Side-chain substitutions in a minibinder against an archaeal HIT family protein

Target, a histidine triad (HIT) family protein from Archaea: MSEKTIFEKIIEGEIPSYTVYEDETTYAFLDANPLAPGHTLVVPKEPYERLNDMPPELVGDVFSTAGEIADAVEAATDATATTLAINNGEDAGQEVPHAHLHIVPQTAEDGPKSIHRLFDMAELDDDEMADIAEEIKTHQ

Starting binder, a 65-residue minibinder: SPTPEQVARRTRYFGRYMRQASKQFGHFMRNAEKAGDDARYREAAGRHERVATEAIREYEDFLAQ

Predicted complex (target, then binder):
Amino acid sequence: MSEKTIFEKIIEGEIPSYTVYEDETTYAFLDANPLAPGHTLVVPKEPYERLNDMPPELVGDVFSTAGEIADAVEAATDATATTLAINNGEDAGQEVPHAHLHIVPQTAEDGPKSIHRLFDMAELDDDEMADIAEEIKTHQ
Amino acid sequence: SPTPEQVARRTRYFGRYMRQASKQFGHFMRNAEKAGDDARYREAAGRHERVATEAIREYEDFLAQ
Repeated sequence: MSEKTIFEKIIEGEIPSYTVYEDETTYAFLDANPLAPGHTLVVPKEPYERLNDMPPELVGDVFSTAGEIADAVEAATDATATTLAINNGEDAGQEVPHAHLHIVPQTAEDGPKSIHRLFDMAELDDDEMADIAEEIKTHQ
Repeated sequence: SPTPEQVARRTRYFGRYMRQASKQFGHFMRNAEKAGDDARYREAAGRHERVATEAIREYEDFLAQ
């Protein structure tokens, strides 16, 4: 897209946000439709759509920042854990074409909401697992 | 010209854009109202209108290509 993403407009201050972190590469702000108190989005300032398209150093910046913010979120709220997730690509539910990492705070009272609860399990035998692992290695 | 799939994707994004912008500005406008700060309220409302108008124009341009 040649137009600026909504996250670019938030980063530039055209759309106001509750900013929790900013440096030269990375921006973080509260989700306007929070799943829990302290629900935070961490984004690269450059509007790469997918994690796969980002330079490795920028991926490192975003994830390093998310780790520190997760600690700060737990300190600032009743949360005792966080779920960190990216919907990476349109078919994974990404609605804004600008990579964003969710930090979703959780408490003991919420009960565990593992990623395994979101998907049906695949049924693969040992040969299929070995073939898939090898195929992944060849595309690196 | 965009395919039907591209139109559907762009339309979902436009809807998300408009809802998110409204929520972001809404938080700030309500805070200004609670503080009795009419100038901040009007400034946020004016910015929201400009952002929304621009987003609508961009969406219409996409549909018209």

All structures and binding outcomes described here were predicted by computation, not measured.

The target site consisted mostly of loops around a hydrophobic patch formed by I6, I10, I15 and P16. Target Y18 and A32 lay toward one end, and V96, P97 and the acidic E49, E90 and E95 toward the other. The binder laid its first helix along this surface, while its second helix reached target E3, K9 and the loop around E14. Each variant was made from, and compared with, the parent sequence, meaning the best design up to that point. All substitutions were in the binder.

1. Y13V/R47W replaced a tyrosine that lay against target M1, V96 and P97 and hydrogen bonded to the I6 backbone, and an arginine that bonded to the backbone of target G13 and E14. The variant ranked far lower. It could not be placed reliably on the target. Valine probably could not span the space the tyrosine had filled, although the tryptophan may have contributed too.

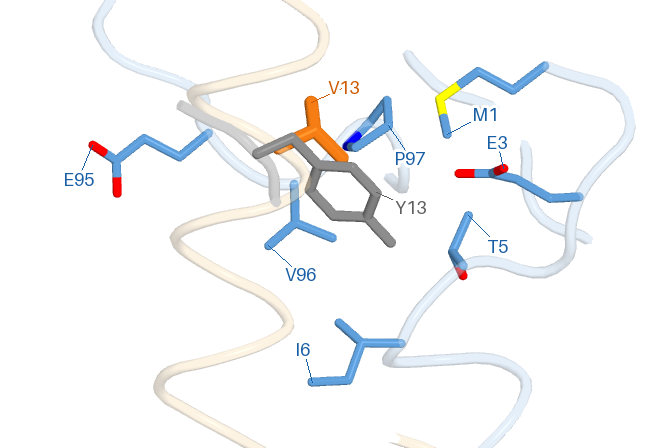
Y13V laid onto the parent's pose, with the old side chain in gray, the new one in orange, and target residues including M1, I6, V96 and P97 in blue. Dashes in these pictures mark polar contacts in a single prediction; only those that persist from model to model count as bonds in the text.

2. In Q20Y/E58W, the original glutamine touched target I6, and the glutamate sat against the like-charged target E3. Computed binding was essentially unchanged, and the parent was kept. Y20 reached target I6, I10 and A32, W58 hydrogen bonded to target E3, and binder K23 met target A32. The contacts do not explain why these apparent gains brought no benefit.

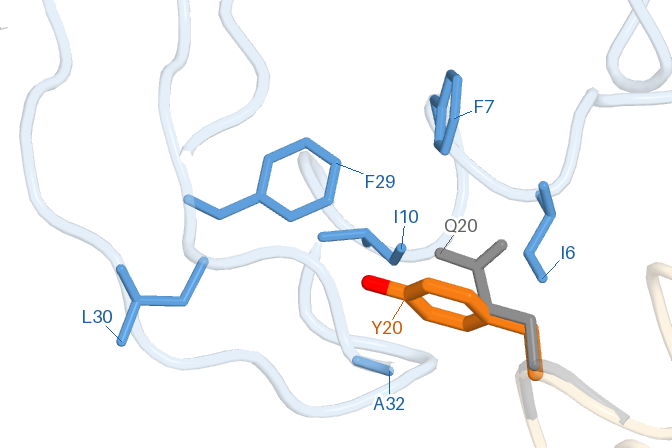
Q20Y among target I6, F7, I10, F29, L30 and A32.

3. Y17Q/F25L removed two aromatic rings. Y17 had rested on target I6 and K9, with a hydrogen bond to the lysine, and F25 had covered target I15 and P16. The calculation strongly disfavored the pair and gave no dependable complex. Reduced cover over the hydrophobic patch is a plausible cause, but the loss cannot be assigned to either substitution.

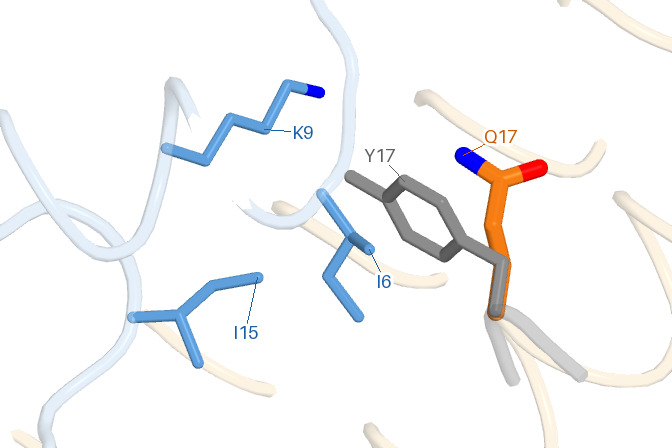
Y17Q superimposed on the parent's pose, beside target I6, K9 and I15.

4. R9G/V51Y changed an arginine that formed salt bridges with target E49 and E90, and a valine seated against target E14 and I15. Computed binding went down sharply, leaving the binder's placement uncertain. Glycine carries no charge and tends to destabilize a helix, while tyrosine may have been too large for the valine's space. Either effect could have been responsible.

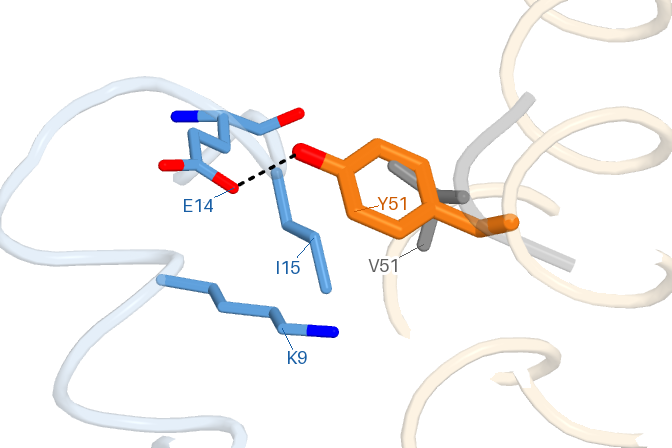
V51Y next to target K9, E14 and I15.

5. R9I altered only the arginine that paired with target E49 and E90. This variant ranked lower. The isoleucine made no lasting contact, binder Y13 lost its hold on target V96 and the I6 backbone, and binder R16 lost its salt bridge to target E95. The charge pairing at position 9 therefore seemed to anchor this end of the helix.

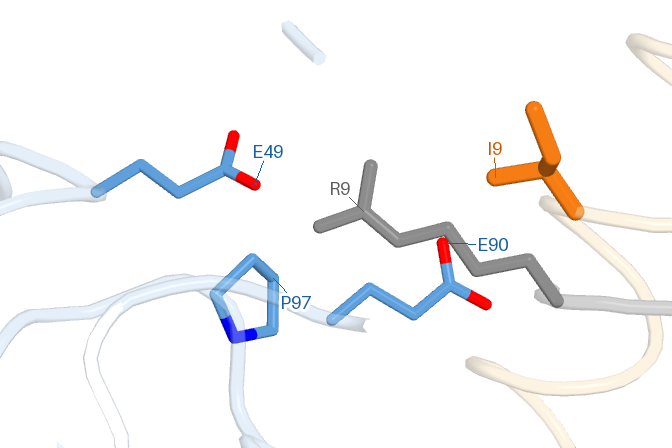
R9I with target E49, E90 and P97.

6. Y17F removed the hydroxyl that hydrogen bonded to target K9, keeping the ring that lay against I6 and K9. Computed binding went up, and the variant became the parent sequence. F17 retained both neighbors, and binder K23 gained a hydrogen bond to target N33. Some contacts lapsed, including those of binder Y13 with the target I6 backbone and the salt bridge of binder R16. The ring was probably the useful part, since a partly buried hydroxyl can cost more in lost hydration than its hydrogen bond returns.

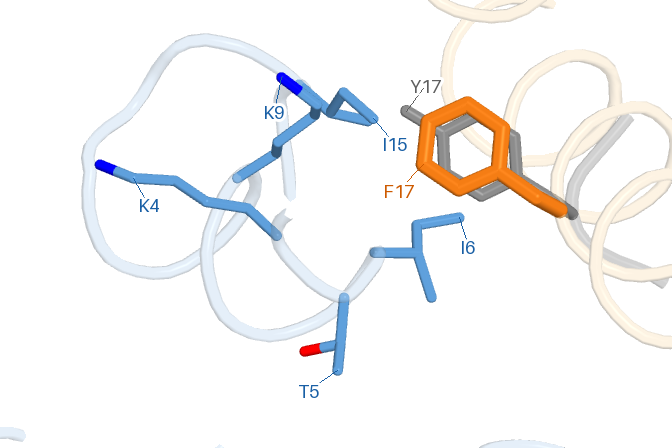
Y17F near target K4, T5, I6, K9 and I15.

7. Q20F replaced a glutamine that now only grazed target I6, E95 and V96. The substitution was computed to be unfavorable. F20 contacted target I6 and I10, while binder Q24 lost its own contact with I10. The ring may simply have displaced a neighbor, and the earlier variant with tyrosine here had also brought no net gain.

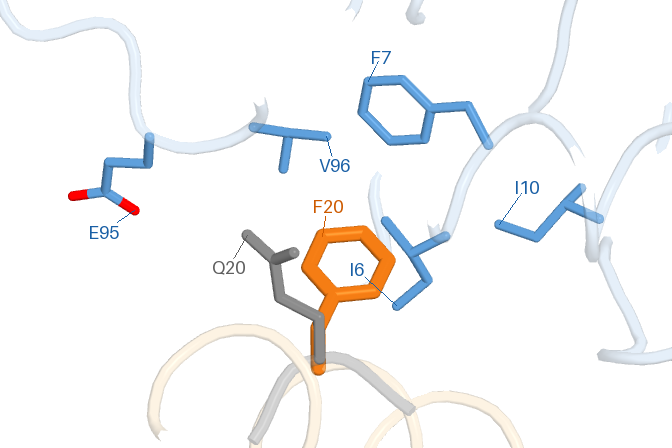
Q20F facing target I6, F7, I10, E95 and V96.

8. R16T/Q20I exchanged an arginine lying against target E95 and the same loosely engaged glutamine. The pair ranked higher and was carried forward. T16 stayed against target E95, and I20 settled on target I6. Binder Y13 regained its backbone hydrogen bond and R9 its close contact with target E90, though binder K23 lost its bond to target N33. Compact side chains may have let the helix sit better, but neither substitution was tested alone.

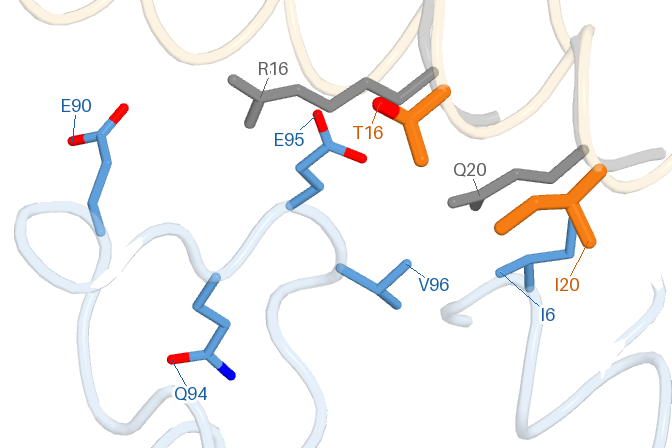
R16T/Q20I with target I6, E90, Q94, E95 and V96.

9. In R9P/Q24R, the outgoing residues were the arginine paired with target E49 and E90 and a glutamine touching target I15 and A32. Computed binding went down. P9 only brushed target E90, and binder H27 left target Y18, although R24 added target I10 and F29 and a hydrogen bond to the L30 backbone. Given the result of R9I, the missing salt bridges were the likelier cause, perhaps compounded by proline's disruption of the helix.

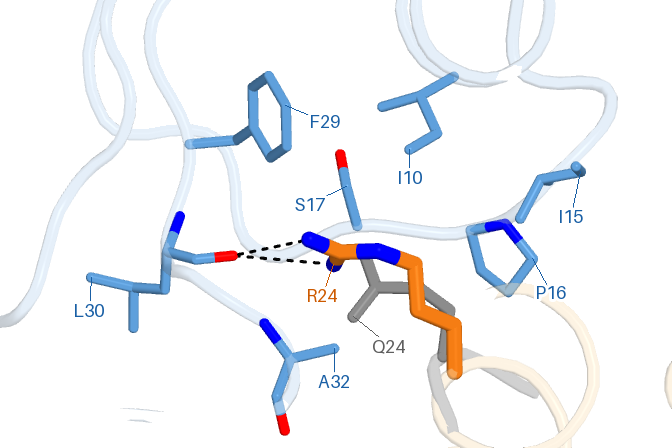
Q24R amid target residues including I10, I15, F29, L30 and A32.

10. F25R/R47N replaced the ring over target I15 and P16 along with the arginine bonded to the backbone of target G13 and E14. The variant ranked far below the parent sequence. R25 found no stable partner, and N47 scarcely reached target E14. Both a hydrophobic contact and the backbone hydrogen bonds had gone, and this variant alone could not show which mattered more.

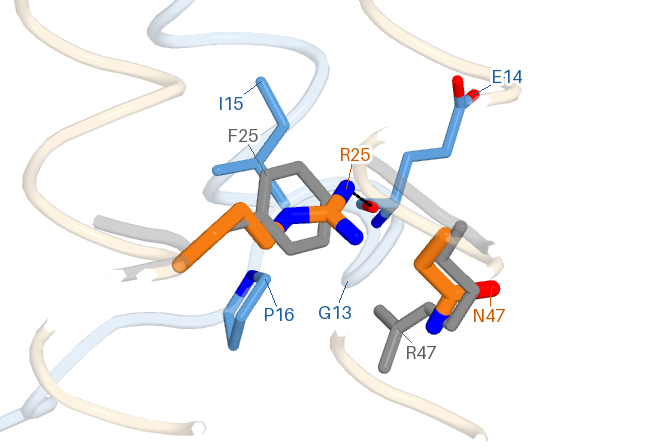
F25R/R47N beside target G13, E14, I15 and P16.

11. R47N by itself removed the arginine's bonds to target G13 and E14 while leaving F25 in place. The ranking hardly moved, so the parent stayed. N47 had no persistent contact with the target, which suggests that those hydrogen bonds were dispensable. It also points to F25R, a charge placed over hydrophobic surface, as the main cause of the previous drop.

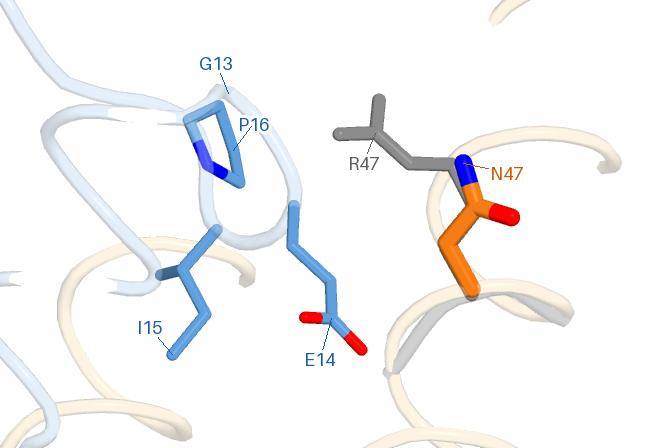
R47N by the target loop from G13 to P16.

12. T16S/Q24Y changed the threonine next to target E95 and the glutamine on target I15 and A32. The calculation favored neither variant nor parent, and the parent was retained. S16 still touched target E95, while Y24 added target I10, S17 and F29 and bonded to the backbone of L30 and A32. Binder Y13 gained target E95 but lost V96 and its bond to I6. These changes may have offset one another, or each may have mattered little.

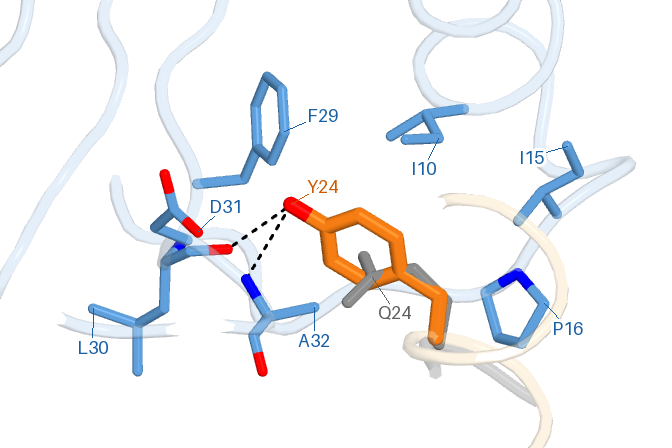
Q24Y with target residues including I10, I15, F29, L30 and A32.

13. T16Y put an aromatic ring in place of the threonine beside target E95. It was disfavored by the calculation. Y16 lay on target I6 and V96 instead. Some contacts formed elsewhere, but binder H27, N31 and R47 lost hydrogen bonds to target A32, Y18 and E14, respectively. The bulky ring probably shifted the binder enough to disturb the far end of the interface.

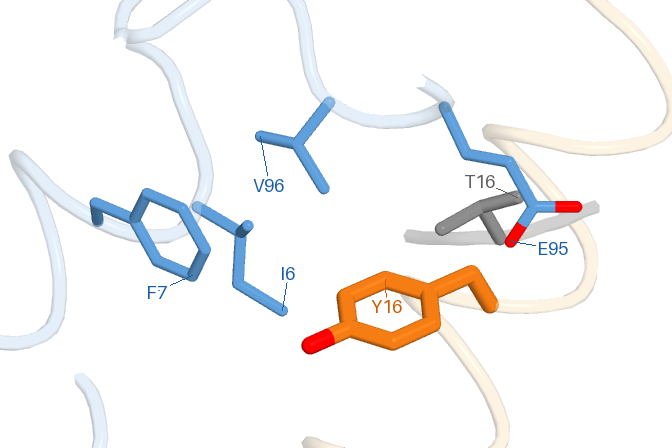
T16Y near target I6, F7, E95 and V96.

14. A21M/F25M replaced an alanine in marginal contact with target I6 and I15, and the phenylalanine on target I15 and P16. The variant ranked lower. Both methionines touched target I15 and M25 also kept P16, while binder R47 lost its bond to target E14. A flexible chain may cover this patch less well than a rigid ring, although crowding at position 21 is also possible.

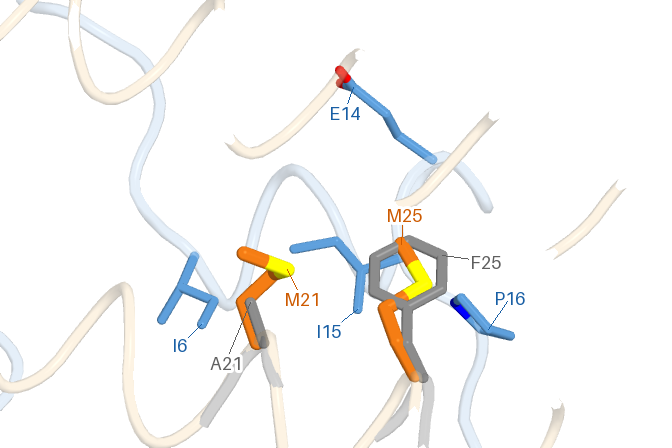
A21M/F25M with target I6, E14, I15 and P16.

15. Q24Y was made on its own, at the glutamine that touched target I15 and A32. Computed binding stayed about level, and the substitution was not kept. The tyrosine spread across target I10, I15, P16, S17, F29 and A32 and hydrogen bonded to the backbone of L30 and A32. Why this broader footprint gave no advantage is not evident from the contacts.

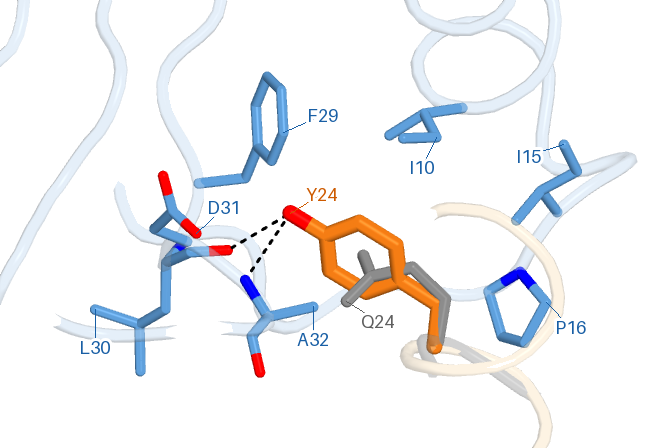
Q24Y surrounded by target I10, I15, P16 and F29 through A32.

16. F28A/A44L shortened a phenylalanine that lay across target P16, S17 and Y18 and enlarged a second-helix alanine with no regular target contact. The calculation favored the pair, which became the parent sequence. A28 touched only target P16, and L44 just reached it. Binder Q24 gained contact with target S17, and binder R47 lay against target E14. Moving bulk from one helix to the other may have improved the fit around this loop, but the two contributions were not separated.

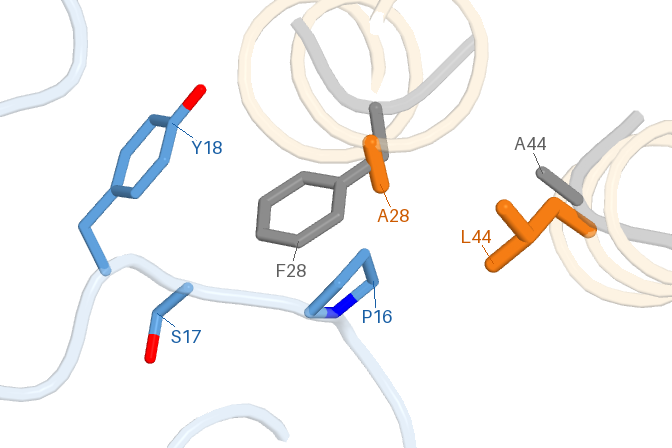
F28A/A44L beside target P16, S17 and Y18.

17. Q6D/Q24N changed one glutamine that made no consistent target contact and another that touched target I15, S17 and A32. The variant ranked alongside the parent and did not replace it. D6 stayed clear of the target, while N24 kept target I15 and hydrogen bonded to the P16 backbone. Position 24 thus appeared to tolerate side chains of quite different sizes.

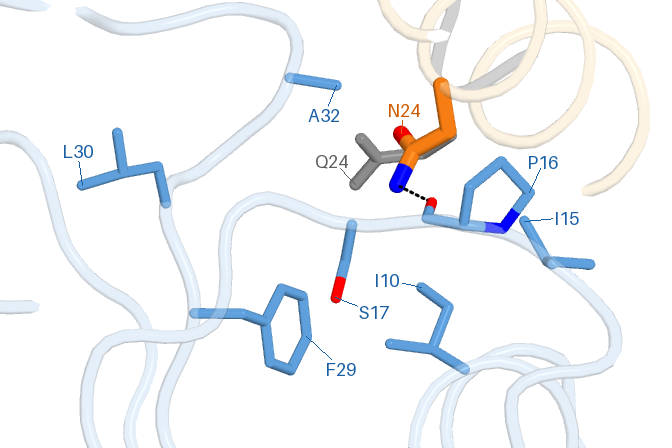
Q24N near target residues including I15, P16, S17 and A32.

18. G46A/T53G altered two second-helix residues, neither of which engaged the target. There was no appreciable change in computed binding, and the parent was kept. The new residues also stayed out of the interface. Removing one helical glycine while adding another may have left helix stability much as it was.

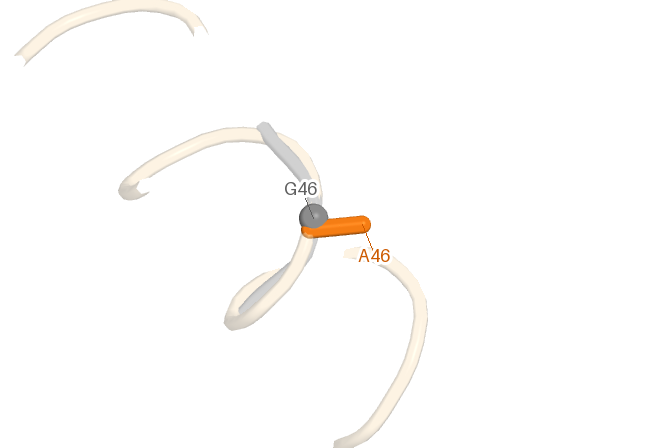
G46A, with no target residue close enough to be drawn.

The best design overall was variant 16, which carried R16T/Y17F/Q20I/F28A/A44L. It ranked far higher than the starting binder, and its interface was predicted with confidence.

Final sequence: SPTPEQVARRTRYFGTFMRIASKQFGHAMRNAEKAGDDARYRELAGRHERVATEAIREYEDFLAQ

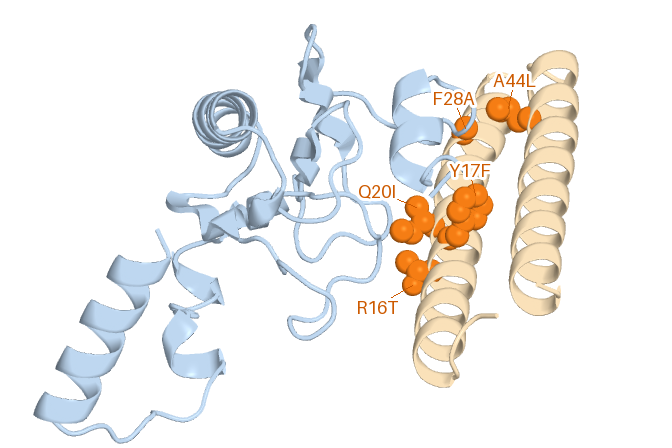
The whole final complex, with the target in pale blue, the binder in pale orange, and side chains that differ from the start as orange spheres.

Against this target, the predictions favor a helix that covers the hydrophobic patch and carries a charged anchor at one end. On the binder, that means arginine at position 9 for target E49 and E90, phenylalanine at 17 against target I6 and K9, and phenylalanine at 25 over target I15 and P16. Binder Y13 and V51 are also worth keeping, although each was changed only alongside another residue. A small side chain at 16 with isoleucine at 20 was favored as a pair, as was alanine at 28 with leucine at 44. Binder position 24 accepted glutamine, asparagine or tyrosine, and position 47 accepted asparagine.

The predictions argue against removing the charge at binder position 9, replacing the ring at 25, especially with a charged residue, and placing tyrosine at 16 or phenylalanine at 20. Large side chains that merely added contacts did not raise computed binding, so a substitution is better judged by how the whole helix sits than by how much the new residue touches.